# A nanobody on the N61–D66 face of an SGNH/GDSL hydrolase

The surface covered here is built mostly from loops. One runs from P60 to A63 and leads into a helix carrying D66, D69 and F70. Beside it lies the Q89–Q94 loop, followed by a helix with E96, G97 and L100. S127, L129, Y130, F177 and H178 complete the site. It offers acids at D66 and E96, aromatic rings at Y62, F70, Y130 and F177, and a polar side chain at N61.

The target is an SGNH/GDSL hydrolase family protein from a Cytophagales bacterium, and the binder is a nanobody. All structures and binding outcomes described below were computed; none was measured. Residues are numbered sequentially along each chain, not by an antibody scheme.

Target sequence: MIRLRLLLGCWLILNPTIAEPLRVLFVGNSLTYTHDLPGMLTQVAKAYGQEVDTECLCLPNYAVVDHLDFGPLEHKLLNEDWDYVVVQQGPSSQAEGFDLLLEAGEKIQAILASKDTQLVFFMVWPSRLYYHTFDGVVSHYGEAASACGADLVPVGIHWQDYQVEYDSWELYGPDGFHPSVAGSFLSVLCFIQFLWPTQDIRALAYFSYSKWVDKVTFQKIVKVVWEE

Starting nanobody: DVQLQESGGGSVQAGGSLTLSCTASGLDPRTTSMGWYRQAPGKERELIATITSGGRTNYKDSVQGRFIITRDNTGDNTKSTVTLQMNRLKPEDTAVYYCNTRERYLFLQTWGQGTRVTVSS

This is the structural model for those sequences.
Amino acid sequence: MIRLRLLLGCWLILNPTIAEPLRVLFVGNSLTYTHDLPGMLTQVAKAYGQEVDTECLCLPNYAVVDHLDFGPLEHKLLNEDWDYVVVQQGPSSQAEGFDLLLEAGEKIQAILASKDTQLVFFMVWPSRLYYHTFDGVVSHYGEAASACGADLVPVGIHWQDYQVEYDSWELYGPDGFHPSVAGSFLSVLCFIQFLWPTQDIRALAYFSYSKWVDKVTFQKIVKVVWEE
Amino acid sequence: DVQLQESGGGSVQAGGSLTLSCTASGLDPRTTSMGWYRQAPGKERELIATITSGGRTNYKDSVQGRFIITRDNTGDNTKSTVTLQMNRLKPEDTAVYYCNTRERYLFLQTWGQGTRVTVSS
Repeated sequence: MIRLRLLLGCWLILNPTIAEPLRVLFVGNSLTYTHDLPGMLTQVAKAYGQEVDTECLCLPNYAVVDHLDFGPLEHKLLNEDWDYVVVQQGPSSQAEGFDLLLEAGEKIQAILASKDTQLVFFMVWPSRLYYHTFDGVVSHYGEAASACGADLVPVGIHWQDYQVEYDSWELYGPDGFHPSVAGSFLSVLCFIQFLWPTQDIRALAYFSYSKWVDKVTFQKIVKVVWEE
Repeated sequence: DVQLQESGGGSVQAGGSLTLSCTASGLDPRTTSMGWYRQAPGKERELIATITSGGRTNYKDSVQGRFIITRDNTGDNTKSTVTLQMNRLKPEDTAVYYCNTRERYLFLQTWGQGTRVTVSS
């Protein structure tokens, strides 16, 4: 039976049951919680006609393993139903960061063995001070995700493409490390493309994004994020 | 290079108190978080308390309310001292305690050599 009334009008068939929103747990630090990226994802997804509920287990300067050691992460993964758990830590351009990513990924996958939750790595970016280490960030996040069988949202790659295309540092906030609002918005569009691969991210009205970025910035972001 | 100097360990009876101190030099205090780990004999090293550059603290449940981490950044932002006040000590708090730093830009850690704490019943 259609979840709406079974009156003889065909307009009831055109508005069927709404599927449950995706549920995404973010696990990270200030590179995730700055500008409320998880909440921004919910709002931007809705503007594209998509539904996602988000939660953040986010503490400053935490590695993913710290959330396993201190916080409720294991309990939440075992006792709550999540479609995705998205993990992020510092840039991890050095060997120590790679080792921490891989350790966390393997431990989380073991916890998820009895669950339908997908593990996702949020590839981040280095500070401007250490921008020359970007290739290490890209390789370590990518290799750790692959080695533990996780998915990857390659925000860092699109972040790097933005600087190459526009010769601009505007994705960085004032400290040259934490994201500007534009940096967080670019990240959100990368998540939209991951969660809904057929969504044309260019197809968004000015009213729907103008609270975060102006029209020129939006056009720059979608050019580097959208696959042609 | 970051250098860590730890002090304040020793032996105490259950219910007693100890204060550990760790001074870090060769770091930027504004971009570095600090913390304390401990390792009991035959066990894995565990994180027990952290403090950010901005003073935000977090504790493992087993020490919450008994241990207090504080931080003082001295001079021209080249040194930082972290202190762990340990109250109402229990025999299960017996361990080697390690000071730790984690720098945010390279995400690198530095470890102290460790300070023994023994709590007798």

In the starting model, binder R102 formed a salt bridge with target D66 and hydrogen bonds with N61, which S33 also contacted. Y105 lay against S127, L129, Y130 and F177, L106 against Q94 and Y130, and F107 against A63, Q89 and G90. T52 and R56 touched P60. This design was the first parent.

## T52V + R102T + Q109L

Predicted affinity fell sharply for this triple mutant, and the parent stayed in place. T52 had rested on P60, R102 had held N61 and D66, and Q109 had only grazed E96 and L100. The model found no reliable placement for the mutant, so its new contacts cannot be read. Threonine carries no charge to replace arginine's at D66, which may have contributed, but the three substitutions were not separated.

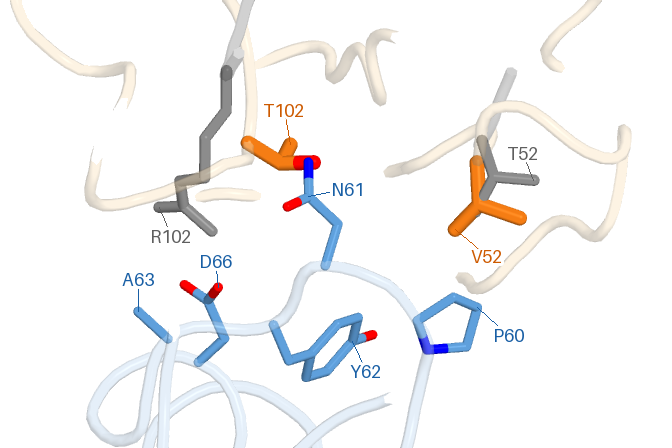
Close-up of T52V and R102T, with the mutant laid onto the parent's pose: old side chains gray, new ones orange, and target residues P60, N61, Y62, A63 and D66 blue. Each close-up shows one of several predicted models, with close polar atoms joined by dashes; only those that persist from model to model count as bonds in the text.

## R56W + L106H + L108N

This mutant was computed to be strongly unfavorable, so the parent was kept. Before the change, R56 touched P60, L106 sat against Q94 and Y130, and L108 against Q94. No dependable pose emerged afterward. Two greasy CDR3 side chains had become polar, a plausible source of trouble, though R56W could equally have contributed.

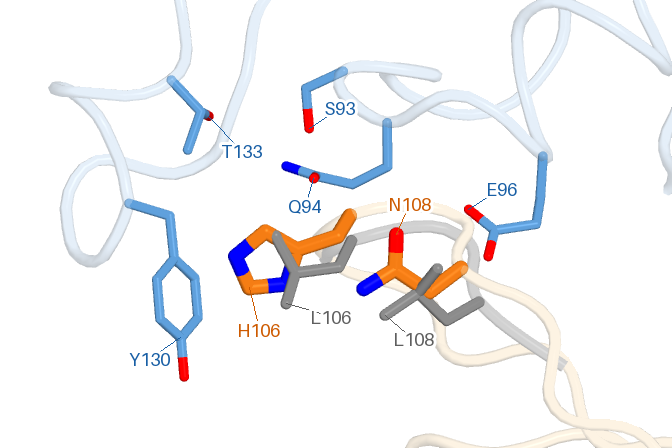
Close-up of L106H and L108N near target residues S93, Q94, E96, Y130 and T133.

## R104K + Y105W + F107Y

A large predicted loss followed, and the parent was unchanged. R104 had lain against F177, Y105 across S127, L129, Y130 and F177, and F107 over A63, Q89 and G90. These are conservative substitutions, retaining charge at 104 and aromaticity at 105 and 107, yet the mutant had no trustworthy pose. The bulkier tryptophan may have fitted poorly, but the contacts cannot confirm it.

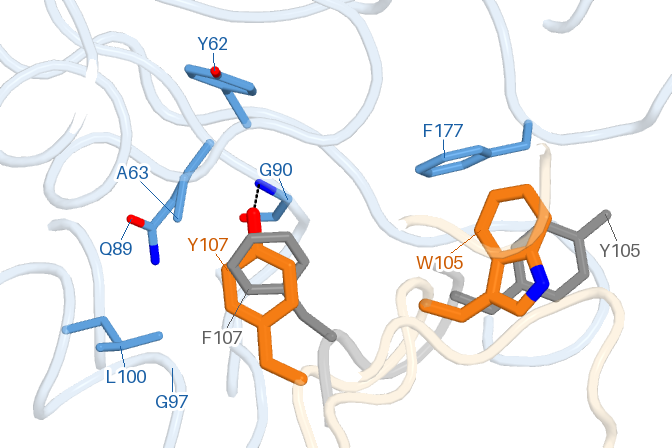
Close-up of Y105W and F107Y near target residues Y62, A63, Q89, G90, G97, L100 and F177.

## Y105L + Q109S

Here predicted affinity rose, and the double mutant became the parent. L105 kept Y130 and F177 but gave up the contacts Y105 had made with S127 and L129. At 109, a glutamine that had hardly met the target became a serine whose backbone and side chain both hydrogen-bonded to E96. Those new bonds are the likeliest reason for the gain, although the two substitutions were never tested apart.

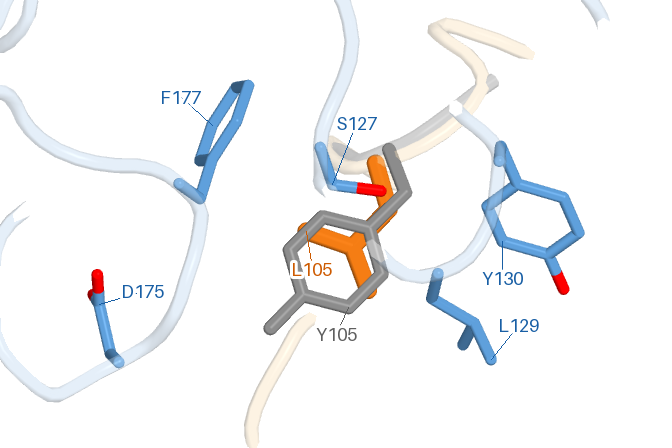
Close-up of Y105L near target residues S127, L129, Y130, D175 and F177.

## T52I + L106T + S109R

Predicted affinity dropped steeply, leaving the parent as it was. In that parent T52 met P60, L106 met Y130, and S109 held E96 through two hydrogen bonds. Arginine's positive charge might have been expected to suit acidic E96, but the mutant could not be placed with confidence. The contacts therefore do not show which substitution did the harm.

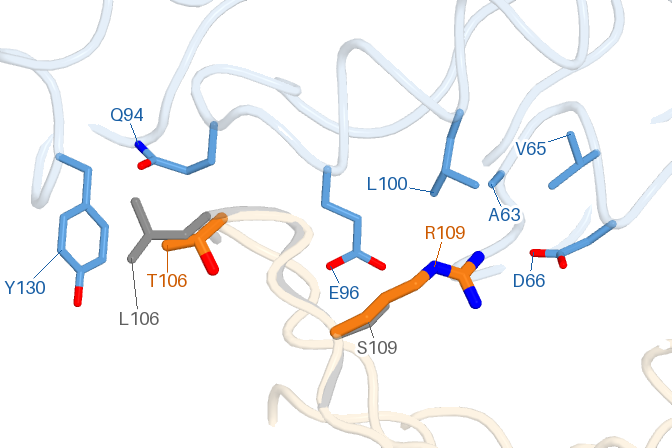
Close-up of L106T and S109R, with the mutant laid onto the parent's pose, near target residues A63, V65, D66, Q94, E96, L100 and Y130.

## R104E + L106F

The pair was computed to be unfavorable, and the parent was retained. E104 exchanged R104's contact with F177 for a hydrogen bond to N61, while F106 kept Y130 and added Q94. Neighboring L108 lost its own contact with Q94. Both new side chains engaged the target, so the contacts do not readily explain the loss; phenylalanine's extra bulk may have disturbed its surroundings.

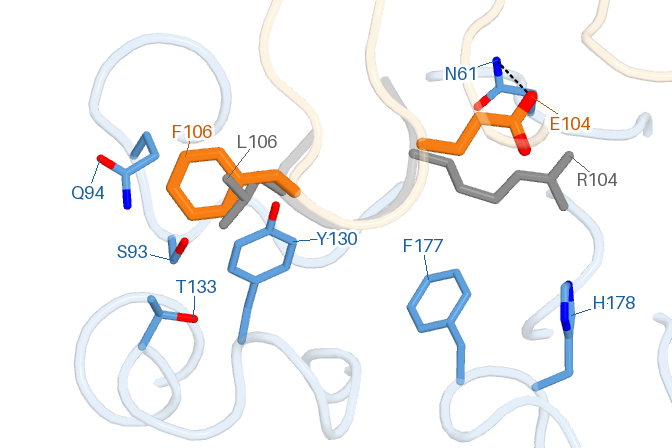
Close-up of R104E and L106F near target residues N61, S93, Q94, Y130, T133, F177 and H178.

## G54D + R56I + R104E

This combination brought a predicted gain and became the parent. E104 moved from F177 to N61, this time without a hydrogen bond. D54, like G54, made no lasting contact, and I56 let go of P60. Elsewhere L105 regained S127 and L106 regained Q94, while K60 lost D69 and F70. The better CDR3 packing may account for the gain, but no single substitution can be credited.

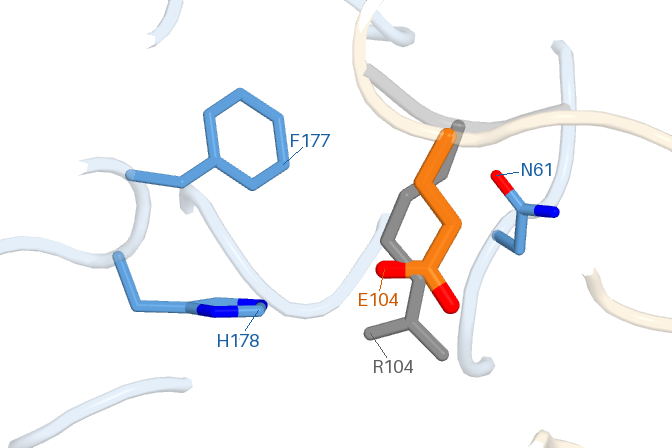
Close-up of R104E near target residues N61, F177 and H178.

## N58R + S109P

Predicted affinity fell, so the parent held. N58 had hydrogen-bonded to Y62; R58 lay against F70 instead. P109 still touched E96 but lost both hydrogen bonds to it. Proline has no backbone N–H and no polar side chain, a likely handicap beside an acid. I56 picked up P60, but S33 and R102 each lost a hydrogen bond to N61.

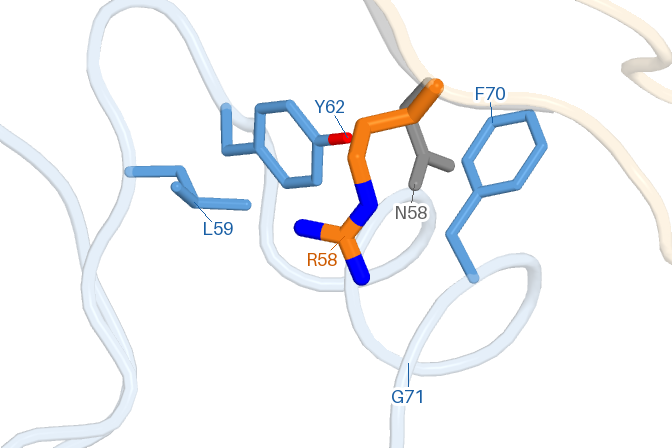
Close-up of N58R, with the old binder laid onto the new pose, near target residues L59, Y62, F70 and G71.

## T52S + E104D + L108Y

A large predicted loss came with this triple mutant, which was not carried forward. Y108 gained much: a hydrogen bond to G90's backbone and contacts with G90, S92, G97 and L100 in place of L108's contact with Q94. But the binder shifted. S52 scarcely reached P60, D104 left N61 for F177, L105 lost S127 and Y130, and R102 lost its hydrogen bond to N61's backbone. The larger tyrosine probably won its own contacts at its neighbors' expense.

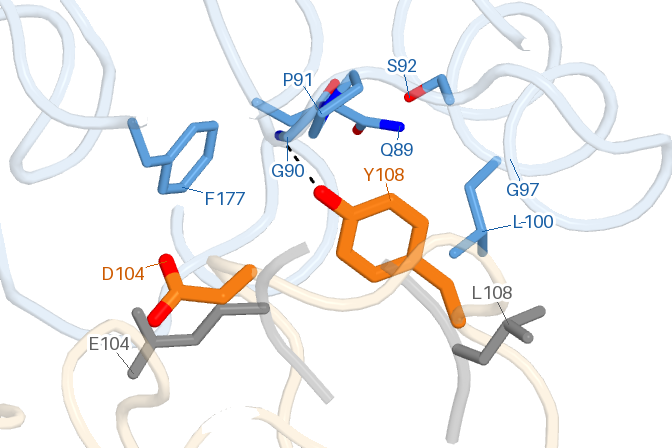
Close-up of E104D and L108Y near target residues Q89, G90, P91, S92, G97, L100 and F177.

## S33R + N58D + L106I

The mutant was computed to be favorable and replaced the parent. R33 gave up S33's hydrogen bond to N61 but stayed against that residue and formed a salt bridge with D66. D58 kept N58's hydrogen bond to Y62 and also touched F70. I106 preserved L106's contacts with Q94 and Y130. The added charge pairing at D66 is a reasonable explanation, though the three substitutions arrived together.

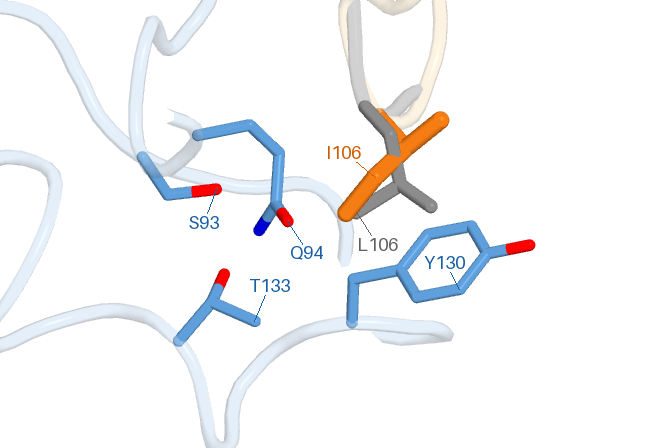
Close-up of L106I near target residues S93, Q94, Y130 and T133.

## D54F + D58F + Y59H

Predicted affinity declined, and the parent remained. F54 still lay on P60, as D54 had. F58 kept F70 but lost D58's hydrogen bond to Y62, which phenylalanine's nonpolar side chain cannot make. H59 lost even Y59's marginal touch on F70. The missing hydrogen bond is the clearest candidate cause.

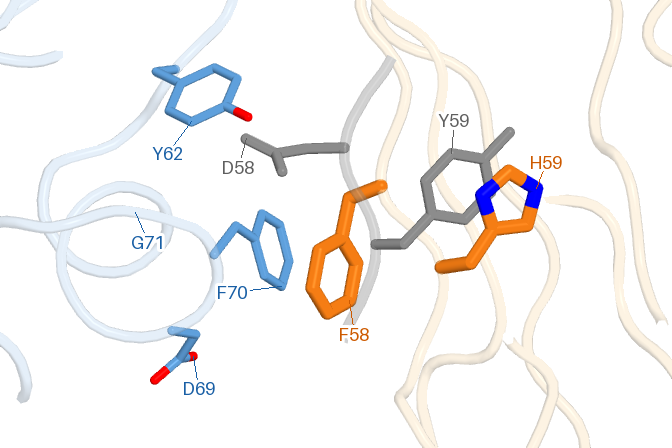
Close-up of D58F and Y59H near target residues Y62, D69, F70 and G71.

## R33H + R102N + F107S

This set gave a predicted loss, and the parent stayed. R33 and R102 had both formed salt bridges with D66; neither H33 nor N102 did, though N102 still hydrogen-bonded to N61's backbone. S107 traded F107's broad contacts with A63, Q89, G90, G97 and L100 for a smaller set at G90 and S92. The binder also adopted a different pose. Losing both charge pairs probably hurt, alongside the loss of the aromatic ring.

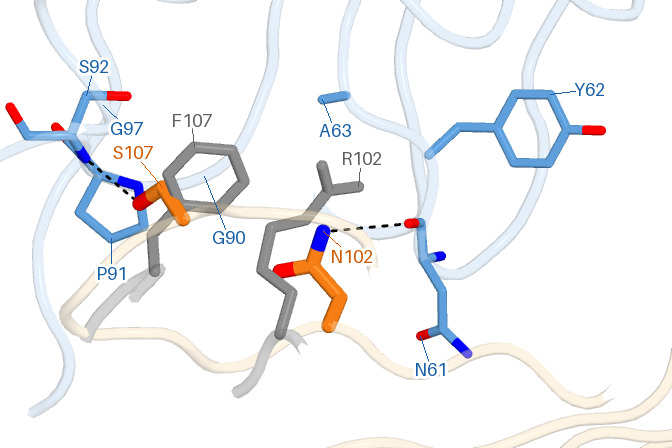
Close-up of R102N and F107S near target residues N61, Y62, A63, G90, P91, S92 and G97.

## I56R + D58N + S109F

The computed result was strongly unfavorable, and the parent was kept. R56 left P60 for L59 and Y62, while N58 retained D58's contacts with Y62 and F70. F109 lay against E96 and L100 but lost both of S109's hydrogen bonds to E96. A nonpolar ring is a poor substitute for those bonds, which may explain part of the drop.

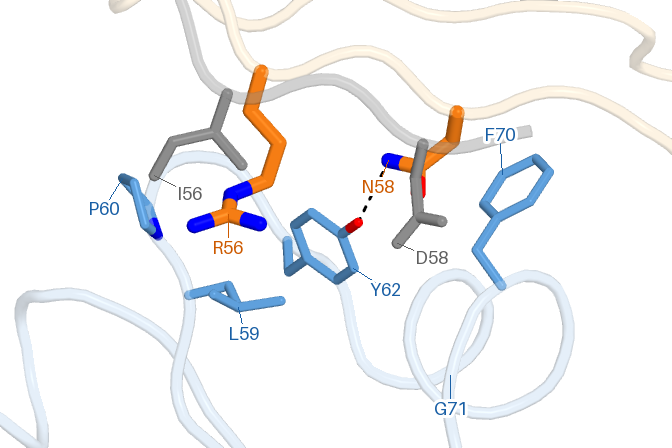
Close-up of I56R and D58N near target residues L59, P60, Y62, F70 and G71.

## L105K + I106L + S109Q

Predicted affinity fell again, without displacing the parent. K105 touched the same S127, Y130 and F177 as L105, and Q109 kept both hydrogen bonds to E96. L106 held Y130 but lost I106's contact with Q94. So few contacts changed that they explain little; placing a charged lysine where leucine had packed may carry a cost they do not show.

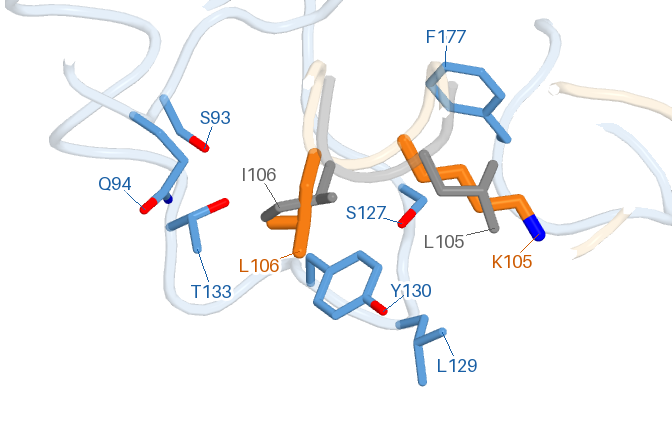
Close-up of L105K and I106L near target residues S93, Q94, S127, L129, Y130, T133 and F177.

## T50G + R102F + L105G

A severe predicted loss ruled this mutant out, and the parent stood. G50 lost F70. F102 lost both the salt bridge with D66 and the hydrogen bond to N61's backbone. G105 replaced L105's side-chain packing with a backbone hydrogen bond to S127. The pose shifted, and R33 lost D66 too. Removing a charge and two side chains plausibly left too little to hold the original arrangement.

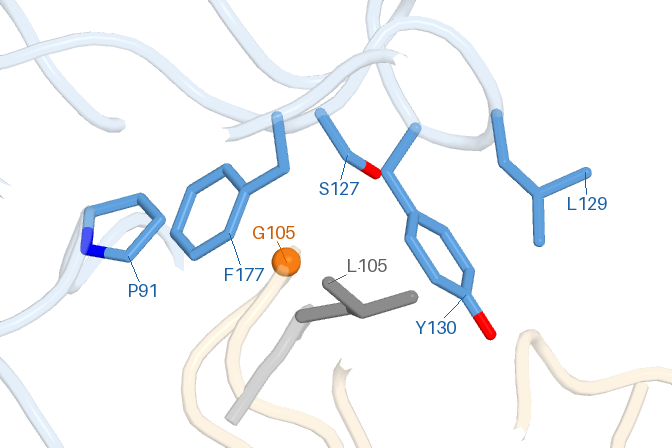
Close-up of L105G near target residues P91, S127, L129, Y130 and F177.

## The final design

The best design overall was the S33R + N58D + L106I mutant, which also carries G54D, R56I, R104E, Y105L and Q109S. Its predicted affinity is far above the starting nanobody's, and its modelled interface is confident.

Final nanobody: DVQLQESGGGSVQAGGSLTLSCTASGLDPRTTRMGWYRQAPGKERELIATITSDGITDYKDSVQGRFIITRDNTGDNTKSTVTLQMNRLKPEDTAVYYCNTREELIFLSTWGQGTRVTVSS

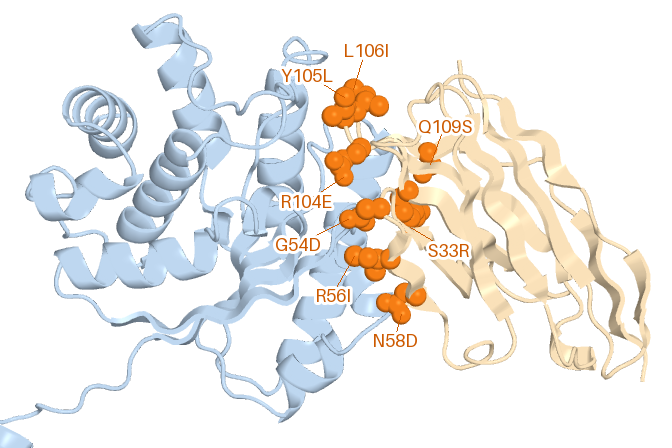
The whole final complex, with the target pale blue, the binder pale orange, and the side chains that differ from the start shown as orange spheres.

## What this target wants from a binder

The predictions favor positive charge facing D66. Arginine at 102 served throughout, and every mutant that replaced it lost; arginine at 33 joined it in a favorable combination. Near E96, they favor a small polar residue at 109. Serine made two hydrogen bonds there, whereas proline and phenylalanine lost them. Glutamine kept them in a mutant that still fell, so those bonds alone are not enough.

Around Q94, Y130 and F177, the predictions favor medium-sized aliphatic side chains: leucine at 105, and leucine or isoleucine at 106. Phenylalanine at 107 covers the A63–G90 region and extends toward L100. Polar replacements at 106, and tryptophan, lysine or glycine at 105, appeared only in losing mutants, always with other changes.

In CDR2, position 58 should be able to hydrogen-bond to Y62, as asparagine and aspartate both did. Threonine at 52 is the safer choice, since valine, isoleucine and serine all came with large losses, though never alone. Glutamate at 104 depends on its partners: it appeared in one losing mutant and one winning one.

Above all, avoid judging a substitution by its own new contacts. Tyrosine at 108 gained several while its neighbors lost theirs, and the predicted affinity fell.